Biochemist: The target is a DUF1871 domain-containing protein from Planomicrobium: MVNEEMNKQAGIIMEEWDPLALGGGMYSNPIIDVIEQLQLLDDPSGLAKQIQSIYQISFGIWIPLEKCVAVSYKLLALKFEAKNII

The starting nanobody, numbered sequentially along its chain, is: EVQLVESGGGLVQPGGSLRLSCAASGVTTPILLAGWFRQAPGKGREFVATHSSQYGISRTNYADSVKGRFTISRDNAGNSVYLQMNSLRAEDTAVYYCLFVAPRPDDDDELESYWGQGTQVTVSS

Co-folded model of the target and the binder:
């Protein structure tokens, strides 16, 4: 139940992120992969590197790591809030 | 001002070939990603092929449904992108959109995408 709400909110964050300025709905597959990595990782740097790699695989472009770090902090804040509720 | 000019669409029989072209003008930063997406009636826009060029490394990516039949290429300056479509099938019928992604001129940490207006490809007997 809590993980399902976390995944929903993480999906909203990642759709709003739109790092290639493509518009909504263009990132469904990479977002699924990011949410999977969010389950496994608790550090912003590690998650940011995975986000960068996931988008490189999907689109062939390296998003600047600092952008990936910024969105990683948002995702981990959500994850740590969920852990404190449980 | 960025302008994209698409060409090469049309009506073709199954098994036929088409070559799509898209030329960008007015882009003043290096184009990092060029590619093609398509939209069939009643469906969302789907990935077809991309060519990325970043840090001196170029890569091509293809949707599984077009691998071995479609080839993406770019000119030396990277301002034009091409899609060679061979062995066309009815399920390839769609509006094809070119895409360019490049850093904004006023903020190279921000990317901007440019979409063409679309060119119809119809594969039909």
């Amino acid at each position: 139940m809590v993980n399902e709400e976390m995944n929903k909110q993480a999906g909203i964050i990642m759709e709003e992120w739109d790092p290639l300025a493509l518009g909504g709905g263009m990132y469904s597959n990479p977002i699924i992969d990011v949410i999977e990595q969010l389950q496994l990782l608790d550090d912003p740097s590690g998650l940011a590197k995975q986000i960068q790699s996931i988008y490189q695989i999907s689109f062939g472009i390296w998003i600047p790591l600092e952008k990936c770090v910024a969105v990683s902090y948002k995702l981990l804040a959500l994850k740590f809030e969920a852990k404190n509720i449980i | 001002e960025v302008q994209l000019v698409e060409s090469g669409g049309g009506l073709v029989q199954p098994g036929g070939s088409l070559r799509l072209s898209c030329a960008a003008s007015g882009v003043t930063t290096p184009i990092l990603l060029a590619g093609w997406f398509r939209q069939a009636p009643g469906k969302g826009r789907e990935f077809v092929a991309t060519h990325s060029s970043q840090y001196g490394i170029s890569r091509t990516n293809y949707a599984d449904s077009v691998k071995g039949r479609f080839t993406i290429s770019r000119d030396n300056a990277g301002n034009s992108v091409y899609l060679q479509m061979n062995s066309l099938r009815a399920e390839d019928t769609a509006v094809y959109y070119c895409l360019f992604v490049a850093p904004r001129p006023d903020d190279d940490d921000e990317l901007e995408s440019y979409w063409g207006q679309g060119t119809q490809v119809t594969v039909s007997s």

Structural biologist: The structures are computed, not measured, so every effect on binding is a prediction.

Biochemist: The first trial is S52R/D109P. In the binder, S52 of CDR2 hydrogen-bonds to the backbone of target G60. D109 of CDR3 makes a backbone hydrogen bond with target K67 and sits near the like-charged E66.

Structural biologist: The predicted effect is negative, and no reliable pose emerges. Arginine may be too large and proline may constrain the loop, but their effects cannot be separated.

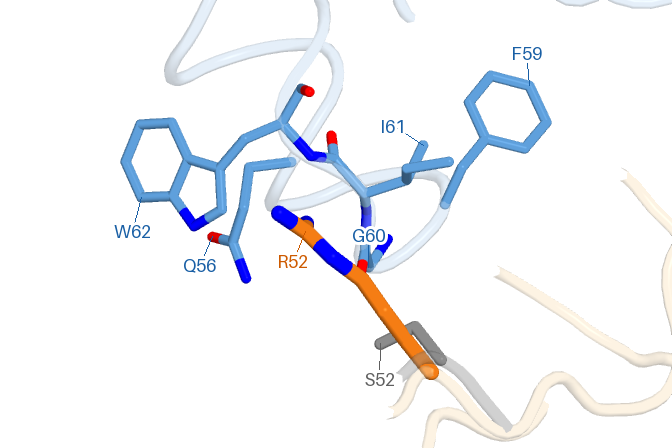
S52R overlaid on the earlier pose near target F59, G60 and I61, with the old side chain gray, the new one orange and target residues blue. These views use one predicted model apiece and draw its polar contacts as dashes; only those that persist from model to model count as bonds in the text.

Biochemist: What about Q54W? This CDR2 glutamine lies against target W62 and hydrogen-bonds to its backbone.

Structural biologist: It is predicted to impair binding. The binder's placement becomes uncertain, perhaps because a rigid indole cannot reproduce glutamine's polar contact.

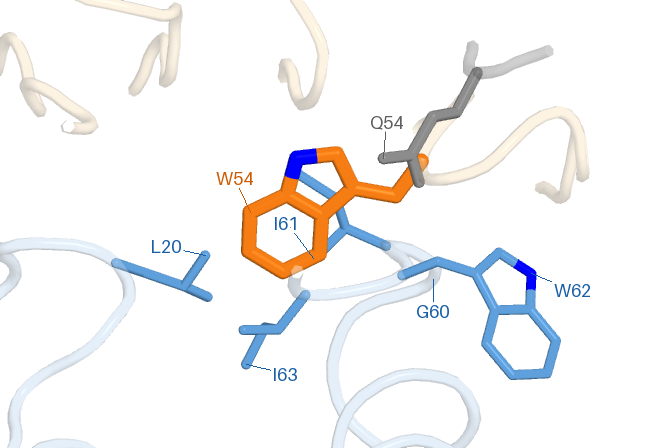
Q54W overlaid on the earlier pose near target I61 and W62.

Biochemist: Next is L32Y/Y55L/S113T. L32 in CDR1 contacts target I61, Y55 in CDR2 grazes target W62, and S113 in CDR3 hydrogen-bonds to the backbone of target A21.

Structural biologist: Together they have a negative predicted effect. Without a trustworthy pose, no single replacement can be blamed.

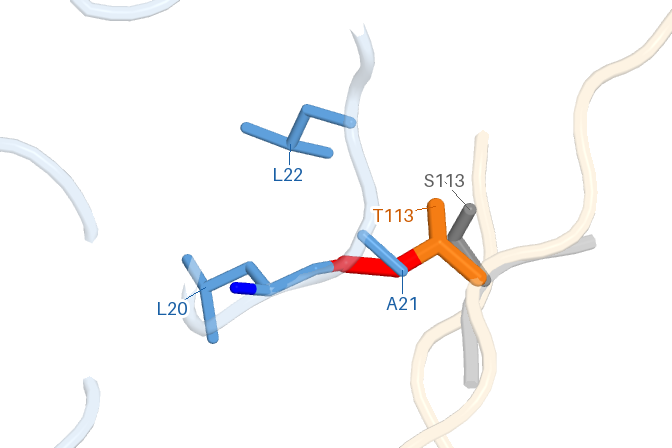
S113T beside target L20, A21 and L22.

Biochemist: And L33M/S113A? L33 in CDR1 only brushes target F59 and I61, while S113 has that bond to A21.

Structural biologist: Predicted binding is essentially unchanged, so the starting design remains the incumbent. M33 rests against F59 and I61, and A113 trades the hydrogen bond for contact with target L22, with no net benefit.

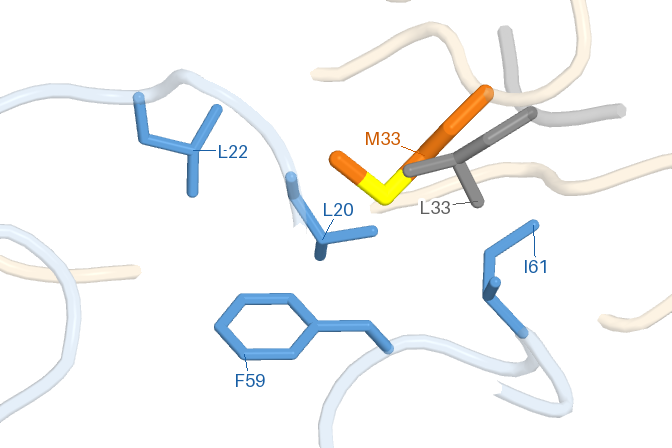
L33M near target F59 and I61.

Biochemist: L99V/S113K alters two CDR3 residues, one touching target L22 and the other bonded to neighboring A21.

Structural biologist: The pair is predicted to impair binding and yields no dependable pose. Valine may fall short of L22, or lysine may suit this nonpolar loop poorly.

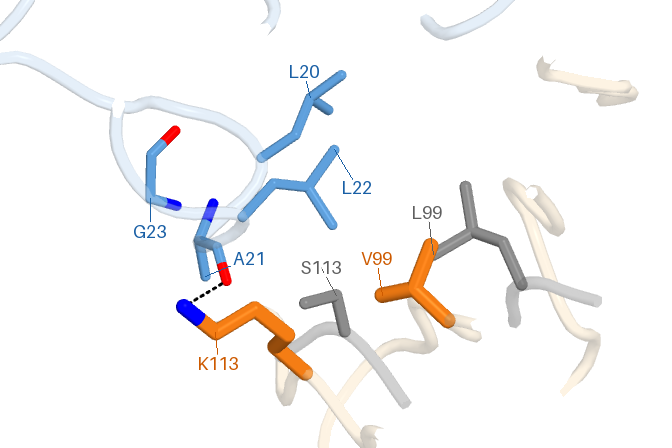
S113K and L99V near target A21 and L22.

Biochemist: What does R59W/L111F do? Binder R59 in CDR2 skims target Q56, and L111 in CDR3 has only glancing contact with target P19, L20, A21, I61 and K67.

Structural biologist: The predicted effect is strongly positive, making this the incumbent. W59 lies against target G60, and F111 nestles among L20, I61 and P64. Binder D109 gains contact with P64 but loses its bond to K67. The aromatic rings probably cover loosely engaged surface, though their separate contributions are unknown.

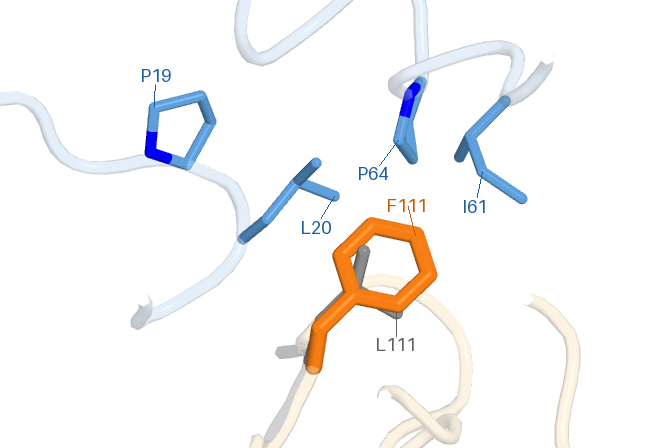
L111F among target P19, L20, I61 and P64.

Biochemist: Then comes T50I/S53V, at two CDR2 positions without steady target contact.

Structural biologist: This is predicted to improve binding, and both replacements carry forward. I50 reaches target F59, plausibly a good nonpolar match, while V53 still makes no lasting contact. Binder W59 now touches target I57 and bonds to its backbone, and D109 regains its K67 bond, so the gain may be partly indirect.

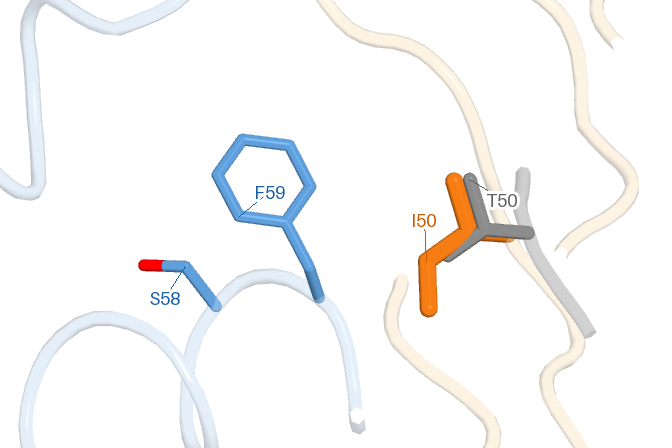
T50I beside target S58 and F59.

Biochemist: How does S113A fare alone? The serine still bonds to the backbone of target A21.

Structural biologist: Its predicted effect is positive, and it joins the incumbent. Alanine contacts target L22, suggesting that a small nonpolar group is worth more here than the hydrogen bond. The earlier neutral result involved L33M and a different background.

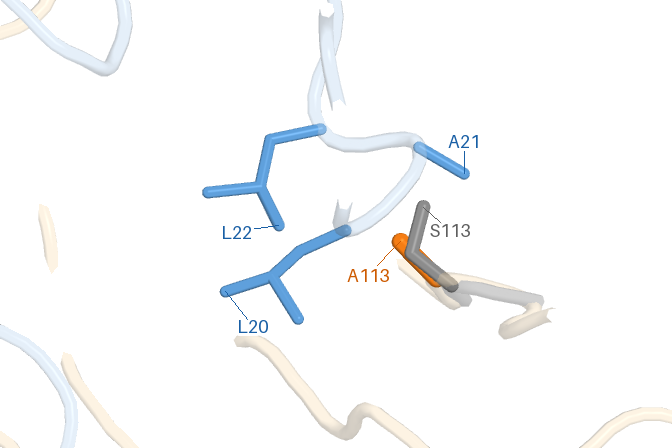
S113A beside target L20, A21 and L22.

Biochemist: What about L99F, where the leucine leans on target L22?

Structural biologist: The replacement is predicted to impair binding. F99 keeps that contact, and others appear, including binder V101 with L22, but framework W115 loses its hydrogen bond to the L22 backbone. The ring may displace its neighbors in this setting.

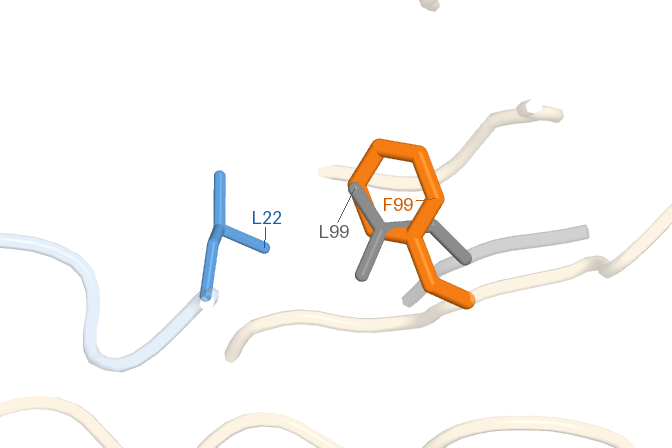
L99F beside target L22.

Biochemist: Now S52R/Y55K. In the incumbent, S52 bonds to the backbones of target F59 and G60, and Y55 rests on target W62.

Structural biologist: The predicted effect is strongly negative, with no credible pose. Long cationic side chains may fit poorly where a small hydroxyl and an aromatic ring sat, and either could be responsible.

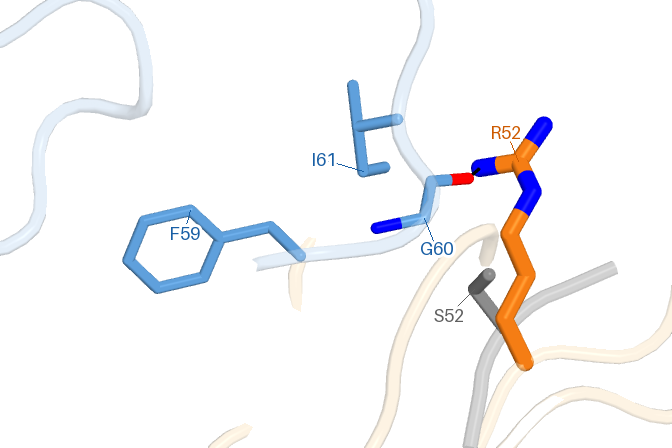
S52R near target F59, G60 and I61.

Biochemist: The next trial is L33A/I50V/L99F. L33 now contacts target F59 and I61, I50 contacts F59, and L99 contacts L22.

Structural biologist: The combination is predicted to improve binding and becomes the incumbent. A33 retains I61, V50 retains F59, and F99 retains L22. Framework F37 and F47 now reach target F59, and binder W59 adds a bond to the backbone of target Q56. Since L99F alone was unfavorable, the smaller side chains may let the surfaces settle together and accommodate its ring.

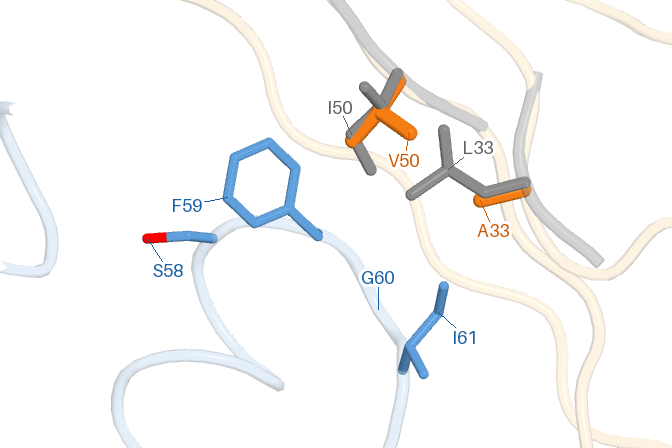
L33A and I50V near target F59, G60 and I61.

Biochemist: And S52N? The serine sits against target G60, bonded to its backbone.

Structural biologist: The predicted effect is negative, and large. Asparagine bonds to the backbones of both F59 and G60, yet binder L32 and Q54 lose target I61, and W59 loses its Q56 bond. Even modest extra bulk seems to push the surrounding contacts apart.

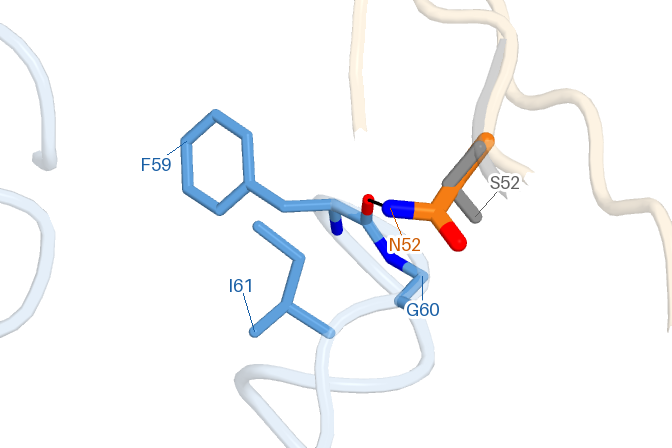
S52N beside target F59, G60 and I61.

Biochemist: L32V/S52N/F99I changes the binder's contacts with target I61, G60 and L22, respectively. What happens?

Structural biologist: It is predicted to impair binding severely, and the pose is unresolved. S52N might suffice to explain that, so little can be inferred about the other two.

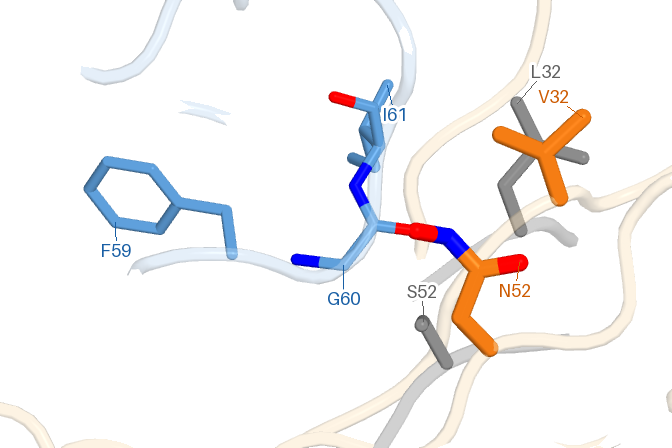
S52N and L32V near target F59, G60 and I61.

Biochemist: Consider W59R/F111V. Binder W59 covers target I57 and G60 and bonds to the backbones of Q56 and I57. F111 contacts target L20, I61 and P64.

Structural biologist: Here the predicted effect is negative. R59 keeps only G60 and V111 only L20, while binder F37, V101 and D109 also lose contacts. Valine probably cannot span the patch, and arginine seems a poor stand-in for the indole.

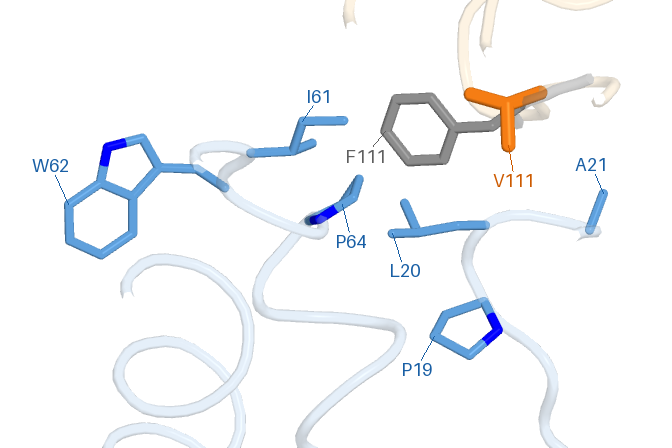
F111V near target L20, I61 and P64.

Biochemist: W59R/E110D/F111K replaces the same two aromatics, plus CDR3's E110, which forms a salt bridge with target K67.

Structural biologist: This set is predicted to impair binding. D110 preserves the salt bridge, but R59 merely grazes Q56 and G60, and K111 retains only L20. Lost aromatic coverage is the likelier cause, although no replacement is isolated.

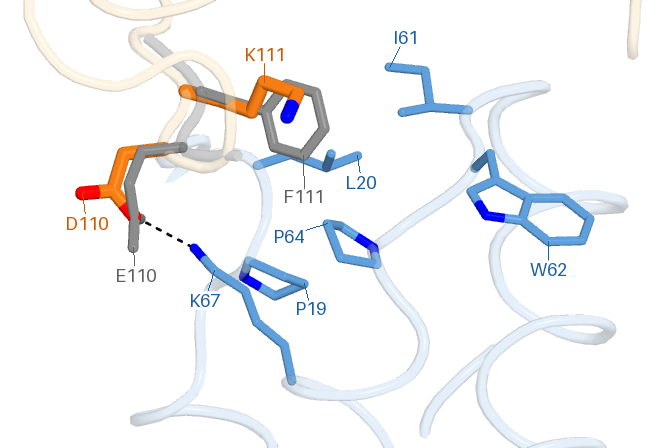
F111K and E110D near target L20, I61, P64 and K67.

Biochemist: What of S52D, replacing the serine bonded to target G60?

Structural biologist: A large negative effect is predicted. Aspartate hardly reaches G60, and binder Q54 loses I61 and W62, including its hydrogen bond, though F111 gains target I63. A carboxylate is larger than serine's hydroxyl and cannot donate a hydrogen bond, which may unseat CDR2.

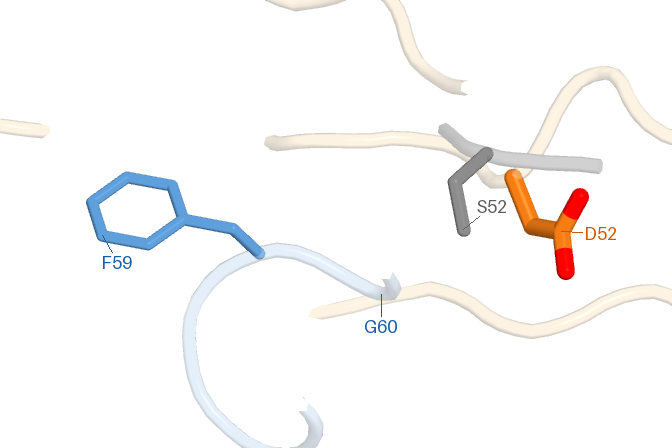
S52D beside target F59 and G60.

Biochemist: And A113Q, where the alanine touches target A21 and L22?

Structural biologist: It is predicted to impair binding greatly. Glutamine keeps both contacts and adds a bond to the A21 backbone, so the contacts do not explain the loss. Crowding or burial of its polar amide is possible.

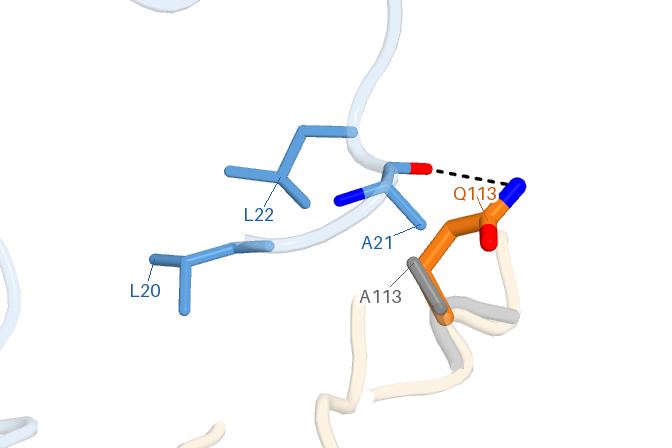
A113Q beside target L20, A21 and L22.

Biochemist: Which design is best overall?

Structural biologist: The incumbent carrying L33A/T50V/S53V/R59W/L99F/L111F/S113A, which has a confidently modeled interface and is predicted to bind far better than the start: EVQLVESGGGLVQPGGSLRLSCAASGVTTPILAAGWFRQAPGKGREFVAVHSVQYGISWTNYADSVKGRFTISRDNAGNSVYLQMNSLRAEDTAVYYCFFVAPRPDDDDEFEAYWGQGTQVTVSS

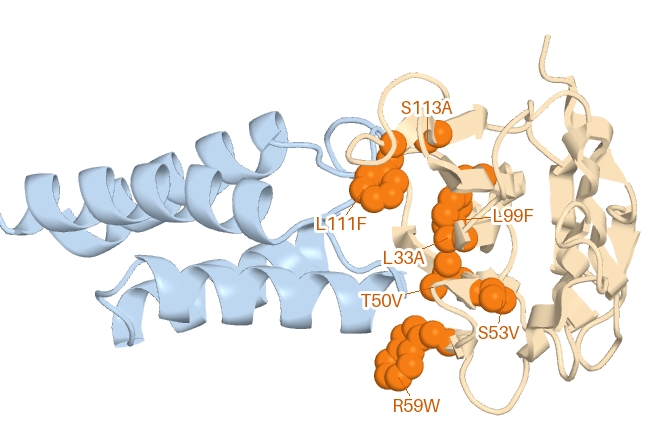
The final complex, with the target pale blue, the binder pale orange and side chains differing from the start as orange spheres.

Biochemist: So what does this target want from a binder?

Structural biologist: The predictions favor nonpolar coverage of two loop regions, edged by hydrogen bonds to the target's backbone. Around target Q56 to W62, they favor tryptophan at binder 59, a small serine at 52 and glutamine at 54, with Y55 against W62. Binder L32 and A33 meet target I61, while V50, F37 and F47 surround target F59.

Binder F111 bridges that region and the other, contacting target L20, I61 and P64. Alanine is preferred at 113, beside target A21 and L22. Binder F99, V101 and W115 also cover L22, although F99 is favored only alongside A33 and V50. The framework's F37, R45 and W115 meet target M26, and acidic E110 pairs with target K67.

The predictions argue against larger or charged residues at binder 52, tryptophan at 54, glutamine at 113, and giving up the aromatics at 59 and 111 together. An added hydrogen bond is not expected to help when the side chain supplying it fits poorly.